Our target was the bacterial nitrogen regulatory protein P-II: MSNPNLITCIVQRGDADKVVAAAIKAGAEGATIYYGRGTGIRQQLGLAGRFIRPEKEIILIVTRIEETDAVFNAVVKAAKLEEKGRGFAFLHKLDRAVGFL

The starting binder was an antibody Fv: VH: EVQLVESGGGLVQPGGSLRLSCAASGFTDDDYIINWVRQAPGKGLEWVGEIIIWDGKGTTHYAESVKGRFTISRDDSKNSLYLQMNSLKTEDTAVYYCARDVIYSLRSKVKPSEVGPWGQGTTVTVSS VL: DIVMTQTPLSLSVTPGQPASISCKSSQSLKVKKGVYALNWVLQKPGQSPQRLIYEGSKRLSGVPDRFSGSGSGTDFTLKISRVEAEDVGVYYCMQDFYDTTFGQGTKLEIK

Numbering runs sequentially along each chain; antibody residues are marked VH or VL, and unmarked residues are the target's. All structures and outcomes here came from prediction rather than measurement.

The site was largely helical. Along the stretch from Asp17 to Glu29, Lys25 met both antibody chains, while VH covered the nonpolar Val20, Ala21 and Ile24. VL reached a second stretch, from Glu66 to Lys77. Each mutant was compared with the best design up to that point, the parent sequence.

The first mutant had leucine in place of VH Ile103 and arginine in place of VH Tyr104, both in CDR-H3. The isoleucine had touched Ile24, and the tyrosine had lain against Lys25, their backbones hydrogen-bonded. Versus the parent sequence, this mutant was probably the stronger binder, and both edits were kept. Leucine still met Ile24, while arginine bonded to the Lys25 backbone and touched Ala26. CDR-H2 gained contacts with Ala21 and Lys25, although VH Ser105 lost hydrogen bonds, so the benefit may have come from a broader resettling.

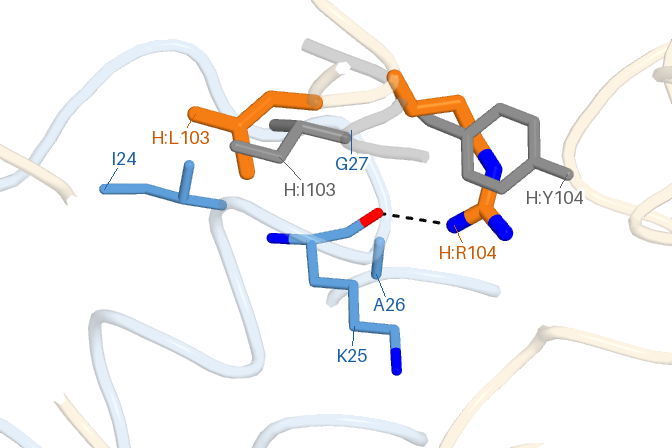
Leucine in place of VH Ile103 and arginine in place of VH Tyr104 near Ile24, Lys25 and Ala26, with old side chains gray, new ones orange and target residues blue. In every panel, a dashed line is a polar contact in that particular model; the text counts only contacts that most of the models share.

Next came aspartate in place of VH Trp54, which covered Asp17, Val20, Ala21 and Ile24, and asparagine in place of VL Asp99, which grazed Lys25. Carrying these, the antibody was predicted to bind far worse. It could not be placed reliably on the target, but trading a broad ring for a negative charge near Asp17 plausibly hurt.

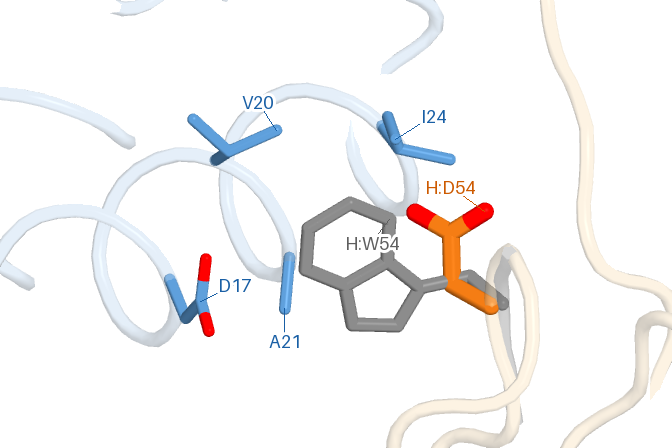
Aspartate in place of VH Trp54, overlaid on the parent pose beside Asp17, Val20, Ala21 and Ile24.

Another mutant put threonine in place of VL Val31, at the fringe of the interface, and phenylalanine in place of VL Tyr98. That CDR-L3 tyrosine rested on Asn73, Ala74 and Lys77, its backbone bonded to Lys25. The mutant was expected to bind much less avidly. No dependable structure emerged, and the old contacts did not explain why such conservative edits cost so much.

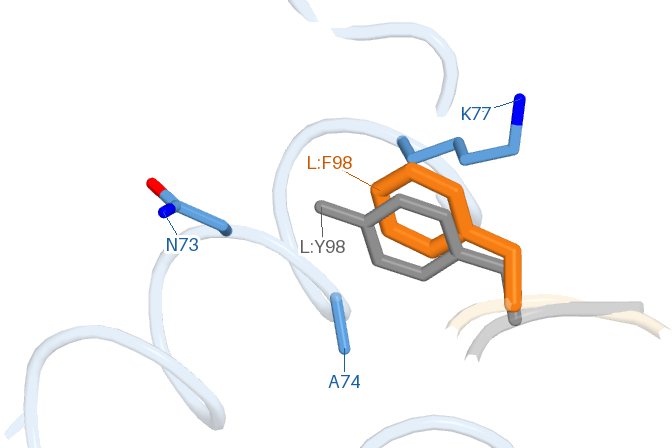
Phenylalanine in place of VL Tyr98, overlaid on the parent pose beside Asn73, Ala74 and Lys77.

Glutamine in place of VH Arg104, the neighbor of Lys25 and Ala26, was paired with arginine in place of VL Asp99, also near Lys25. The modelled antibody held the target far less firmly. Its position was uncertain, though turning a negative charge positive beside a lysine could have been unfavorable.

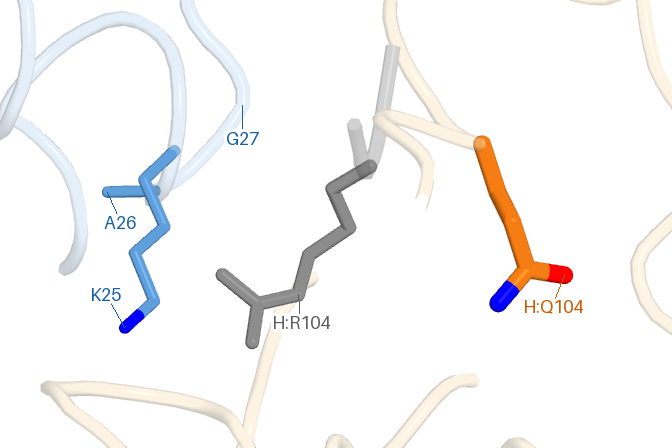
Glutamine in place of VH Arg104, superimposed on the parent pose near Lys25, Ala26 and Gly27.

Then came glutamine in place of VH Ile33, phenylalanine in place of VH Ile52 and glycine in place of VL Tyr98. All three old residues contacted Lys25, and VH Ile52 also met Ala21. The predicted consequence was greatly weakened binding, with no clear arrangement. The VH edits may have disturbed the nonpolar packing around Lys25, while glycine left no side chain to cover Ala74.

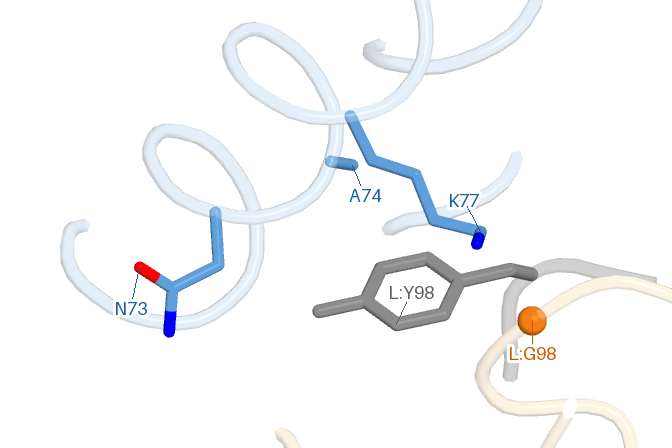
Glycine in place of VL Tyr98, superimposed on the parent pose near Asn73, Ala74 and Lys77.

The next mutant also changed three partners of Lys25, with leucine in place of VH Ile52, valine in place of VH Arg104 and glutamate in place of VL Tyr98. It was probably a much weaker binder than the parent sequence. New contacts could not be assigned, but glutamate seemed poorly suited to lying over an alanine.

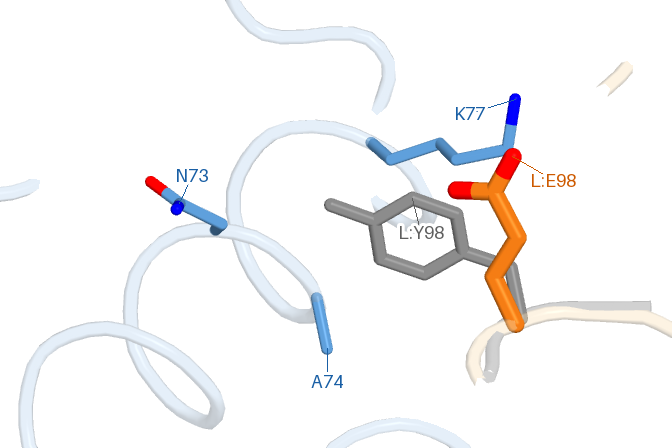
Glutamate in place of VL Tyr98, laid onto the parent pose by Asn73, Ala74 and Lys77.

Glutamate in place of VH Ile33, which leaned on Lys25, came with asparagine in place of VL Lys32, which touched Glu66 and formed a salt bridge with Glu67. With this pair, the antibody was computed to bind far worse and had no trustworthy pose. Lost nonpolar packing and a lost charge pair were both possible causes.

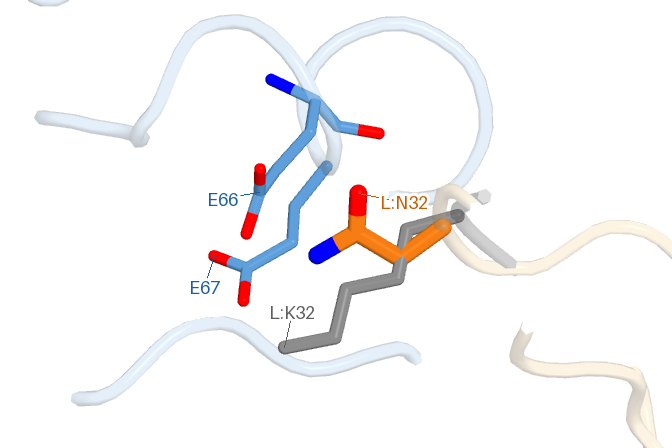
Asparagine in place of VL Lys32, laid onto the parent pose by Glu66 and Glu67.

Another combination put aspartate in place of VH Glu50, the salt-bridge partner of Lys25; isoleucine in place of VH Ser105, against Gly27 and Glu29; and serine in place of VL Tyr98, over Ala74. It was expected to bind far less avidly. The geometry was unresolved, but aspartate may have fallen short of the lysine, isoleucine may have crowded the target's loop, and serine offered little packing surface.

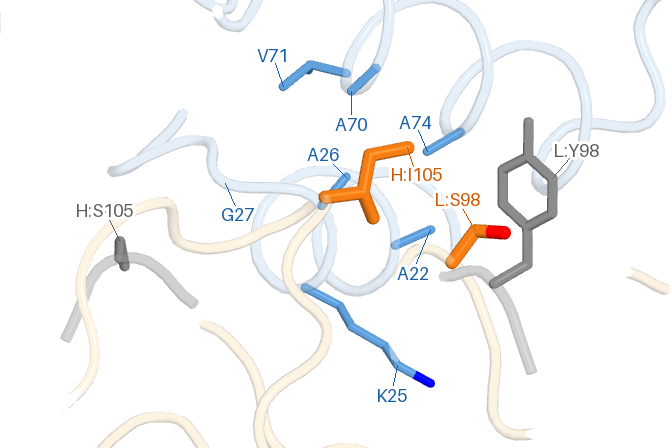
Serine in place of VL Tyr98 and isoleucine in place of VH Ser105, overlaid on the parent pose around Lys25, Gly27 and Ala74.

Next were tyrosine in place of VH Trp54, on the patch from Asp17 to Ile24, and tyrosine in place of VH Arg104, against Lys25 and Ala26. In the prediction, this antibody held the target about as firmly, and the parent sequence stayed. VH Tyr54 covered Val20, Ala21 and Ile24, though not Asp17, and VH Tyr104 bonded backbone to backbone with Lys25. One aromatic ring could apparently stand in for another on that patch.

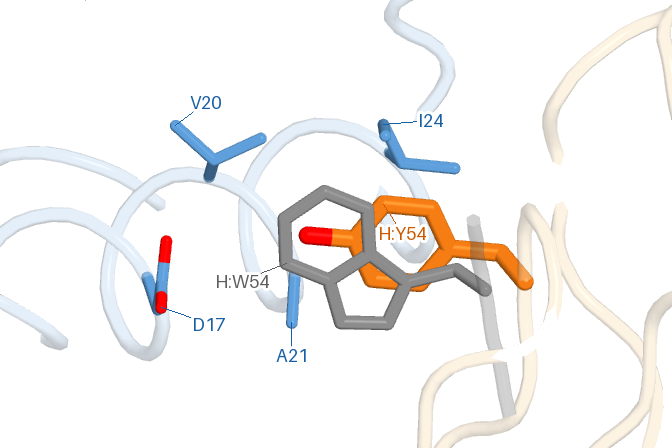
Tyrosine in place of VH Trp54, with Asp17, Val20, Ala21 and Ile24.

Glutamate in place of VH Arg104, which bonded to the Lys25 backbone, was then combined with asparagine in place of VL Lys32, the partner of Glu67. The computed result was sharply weakened binding, without a reliable structure. Both edits removed positive charge, which may have mattered at a site bearing Glu29, Glu66 and Glu67.

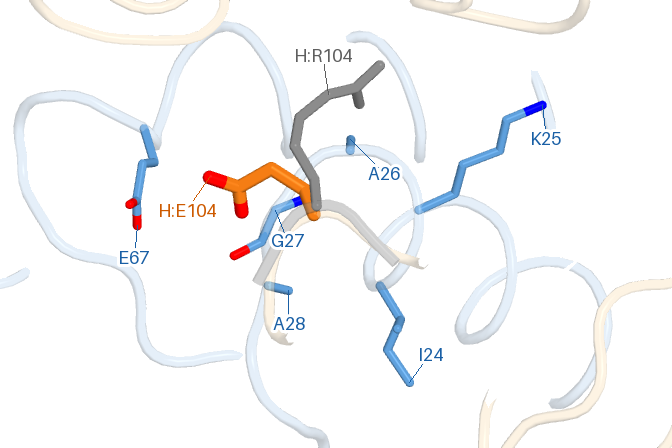
Glutamate in place of VH Arg104, superimposed on the parent pose with Lys25, Ala26 and Glu67.

The following mutant had histidine in place of VH Leu103, glutamate in place of VH Arg104 and leucine in place of VL Val31. The VH pair had contacted Ile24 through Ala26, while the valine skimmed Ala26 and Ala70. This was probably by far the weaker binder of mutant and parent. Its pose was unclear; a more polar neighbor for Ile24 or the added negative charge might have contributed.

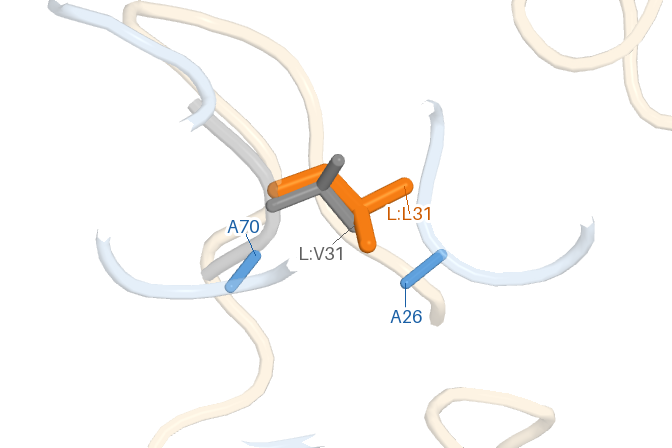
Leucine in place of VL Val31, laid onto the parent pose near Ala26 and Ala70.

Then came aspartate in place of VH Glu50, which paired with Lys25, and alanines in place of VH Ser105, against Gly27 and Glu29, and the peripheral VL Val31. Carrying these, the antibody was predicted to bind much worse, and its contacts were uncertain. Both mutants that shortened VH Glu50 had fared badly, suggesting that its reach mattered, although neither isolated that edit.

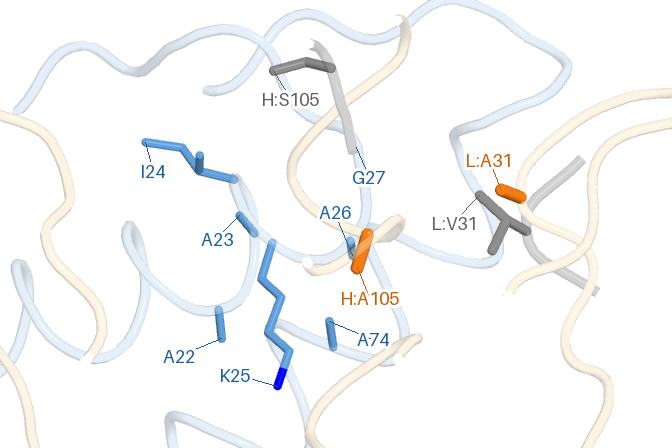
Alanines in place of VH Ser105 and VL Val31, overlaid on the parent pose around Ile24, Lys25, Ala26 and Gly27.

Proline in place of VH Leu103, which touched Ile24, was paired with leucine in place of VL Phe97, which touched Ala70. This mutant was expected to bind more avidly and became the parent sequence. Proline kept the Ile24 contact, the new leucine had no steady partner, and VH Arg104 now used its own backbone to bond with that of Lys25. Proline may have stiffened CDR-H3 in a useful shape, though either edit could have been responsible.

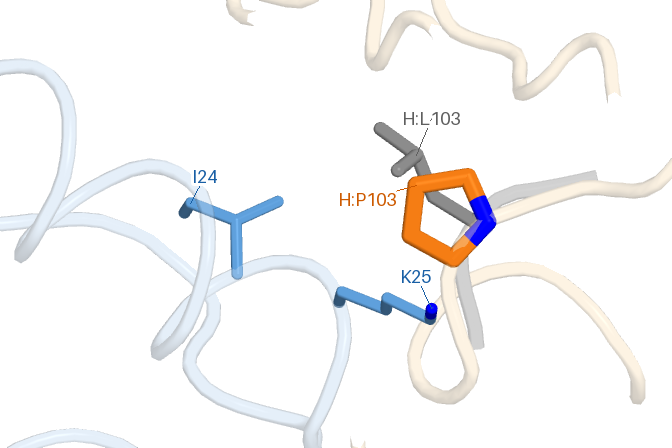
Proline in place of VH Leu103, beside Ile24 and Lys25.

Onto that background went valine in place of VH Thr59, which met Lys18 and Ala21; tyrosine in place of VH Arg104, against Lys25 and Ala26; and leucine in place of VL Tyr98, over Asn73, Ala74 and Lys77. The modelled antibody held the target more firmly, and all three edits were carried forward. Valine additionally reached Asp17, tyrosine lay along Lys25 with the backbone bond intact, and leucine kept the packing but lost the bond to Lys25. VH Ser105 gained a hydrogen bond to the Ile24 backbone, while VH Trp54 retained only Ile24. Better-fitting nonpolar surfaces may have explained the joint gain.

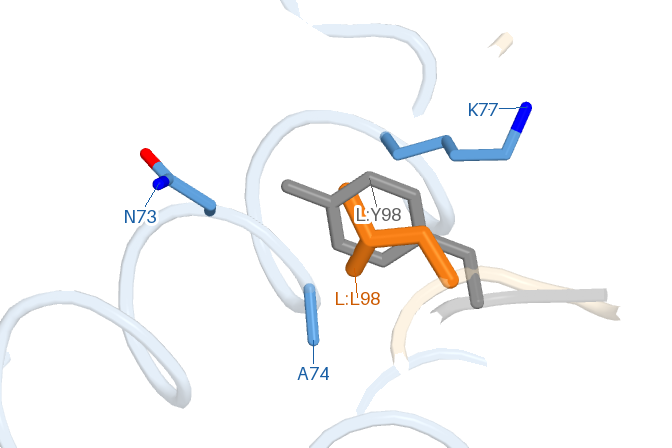
Leucine in place of VL Tyr98, beside Asn73, Ala74 and Lys77.

Proline in place of VH Trp54, now resting on Ile24, came with isoleucine in place of VL Leu98, on Asn73, Ala74 and Lys77. The predicted consequence was weakened binding, so neither was kept. Isoleucine made the same contacts, whereas proline scarcely reached Ile24, making the missing ring the likelier cause.

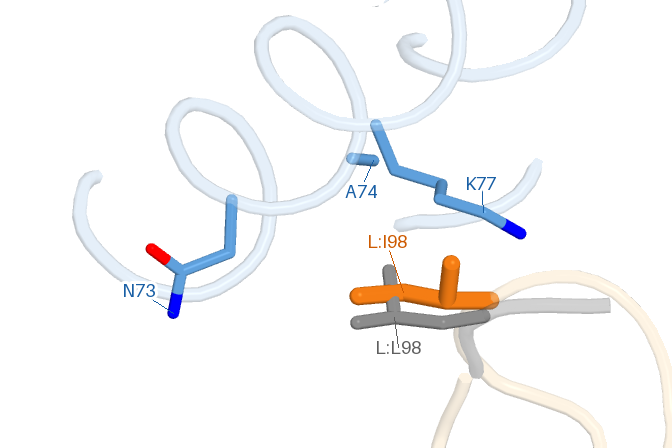
Isoleucine in place of VL Leu98, beside Asn73, Ala74 and Lys77.

The best design therefore differed from the start by VH Val59, VH Pro103, VL Leu97 and VL Leu98. It was predicted to bind far better, with moderate confidence in the modelled interface. Its sequence was: VH: EVQLVESGGGLVQPGGSLRLSCAASGFTDDDYIINWVRQAPGKGLEWVGEIIIWDGKGVTHYAESVKGRFTISRDDSKNSLYLQMNSLKTEDTAVYYCARDVPYSLRSKVKPSEVGPWGQGTTVTVSS VL: DIVMTQTPLSLSVTPGQPASISCKSSQSLKVKKGVYALNWVLQKPGQSPQRLIYEGSKRLSGVPDRFSGSGSGTDFTLKISRVEAEDVGVYYCMQDLLDTTFGQGTKLEIK

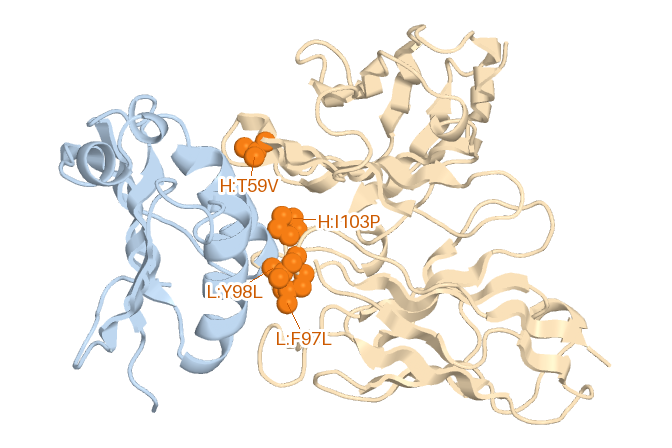
The final complex, with the target pale blue, the antibody pale orange and side chains that differ from the start as orange spheres.

So what did this target want? The predictions favored surrounding Lys25, with isoleucines at VH 33 and 52 against it, glutamate at VH 50 for its charge, and tyrosine or arginine at VH 104 bonding to its backbone. They favored nonpolar cover for Ala21 and Ile24, from an aromatic ring at VH 54, valine at VH 59 and proline at VH 103, with serine at VH 105 beside the target's loop. Leucines at VL 97 and 98 suited the surface around Ala70 and Ala74. At the rim, the best design set VH Lys57 by Asp17, VL Lys32 by Glu66 and Glu67, and VL Asp1 and VL Asp99 by Lys77.

The predictions disfavored mutants that put acids at VH 54 or 104, shortened VH Glu50, made VH 33 polar, removed the charge of VL Lys32 or VL Asp99, or left VL 98 tiny or acidic. Every mutant that altered VL Val31 also fared badly. Because edits always came in groups, each of these preferences remained an inference.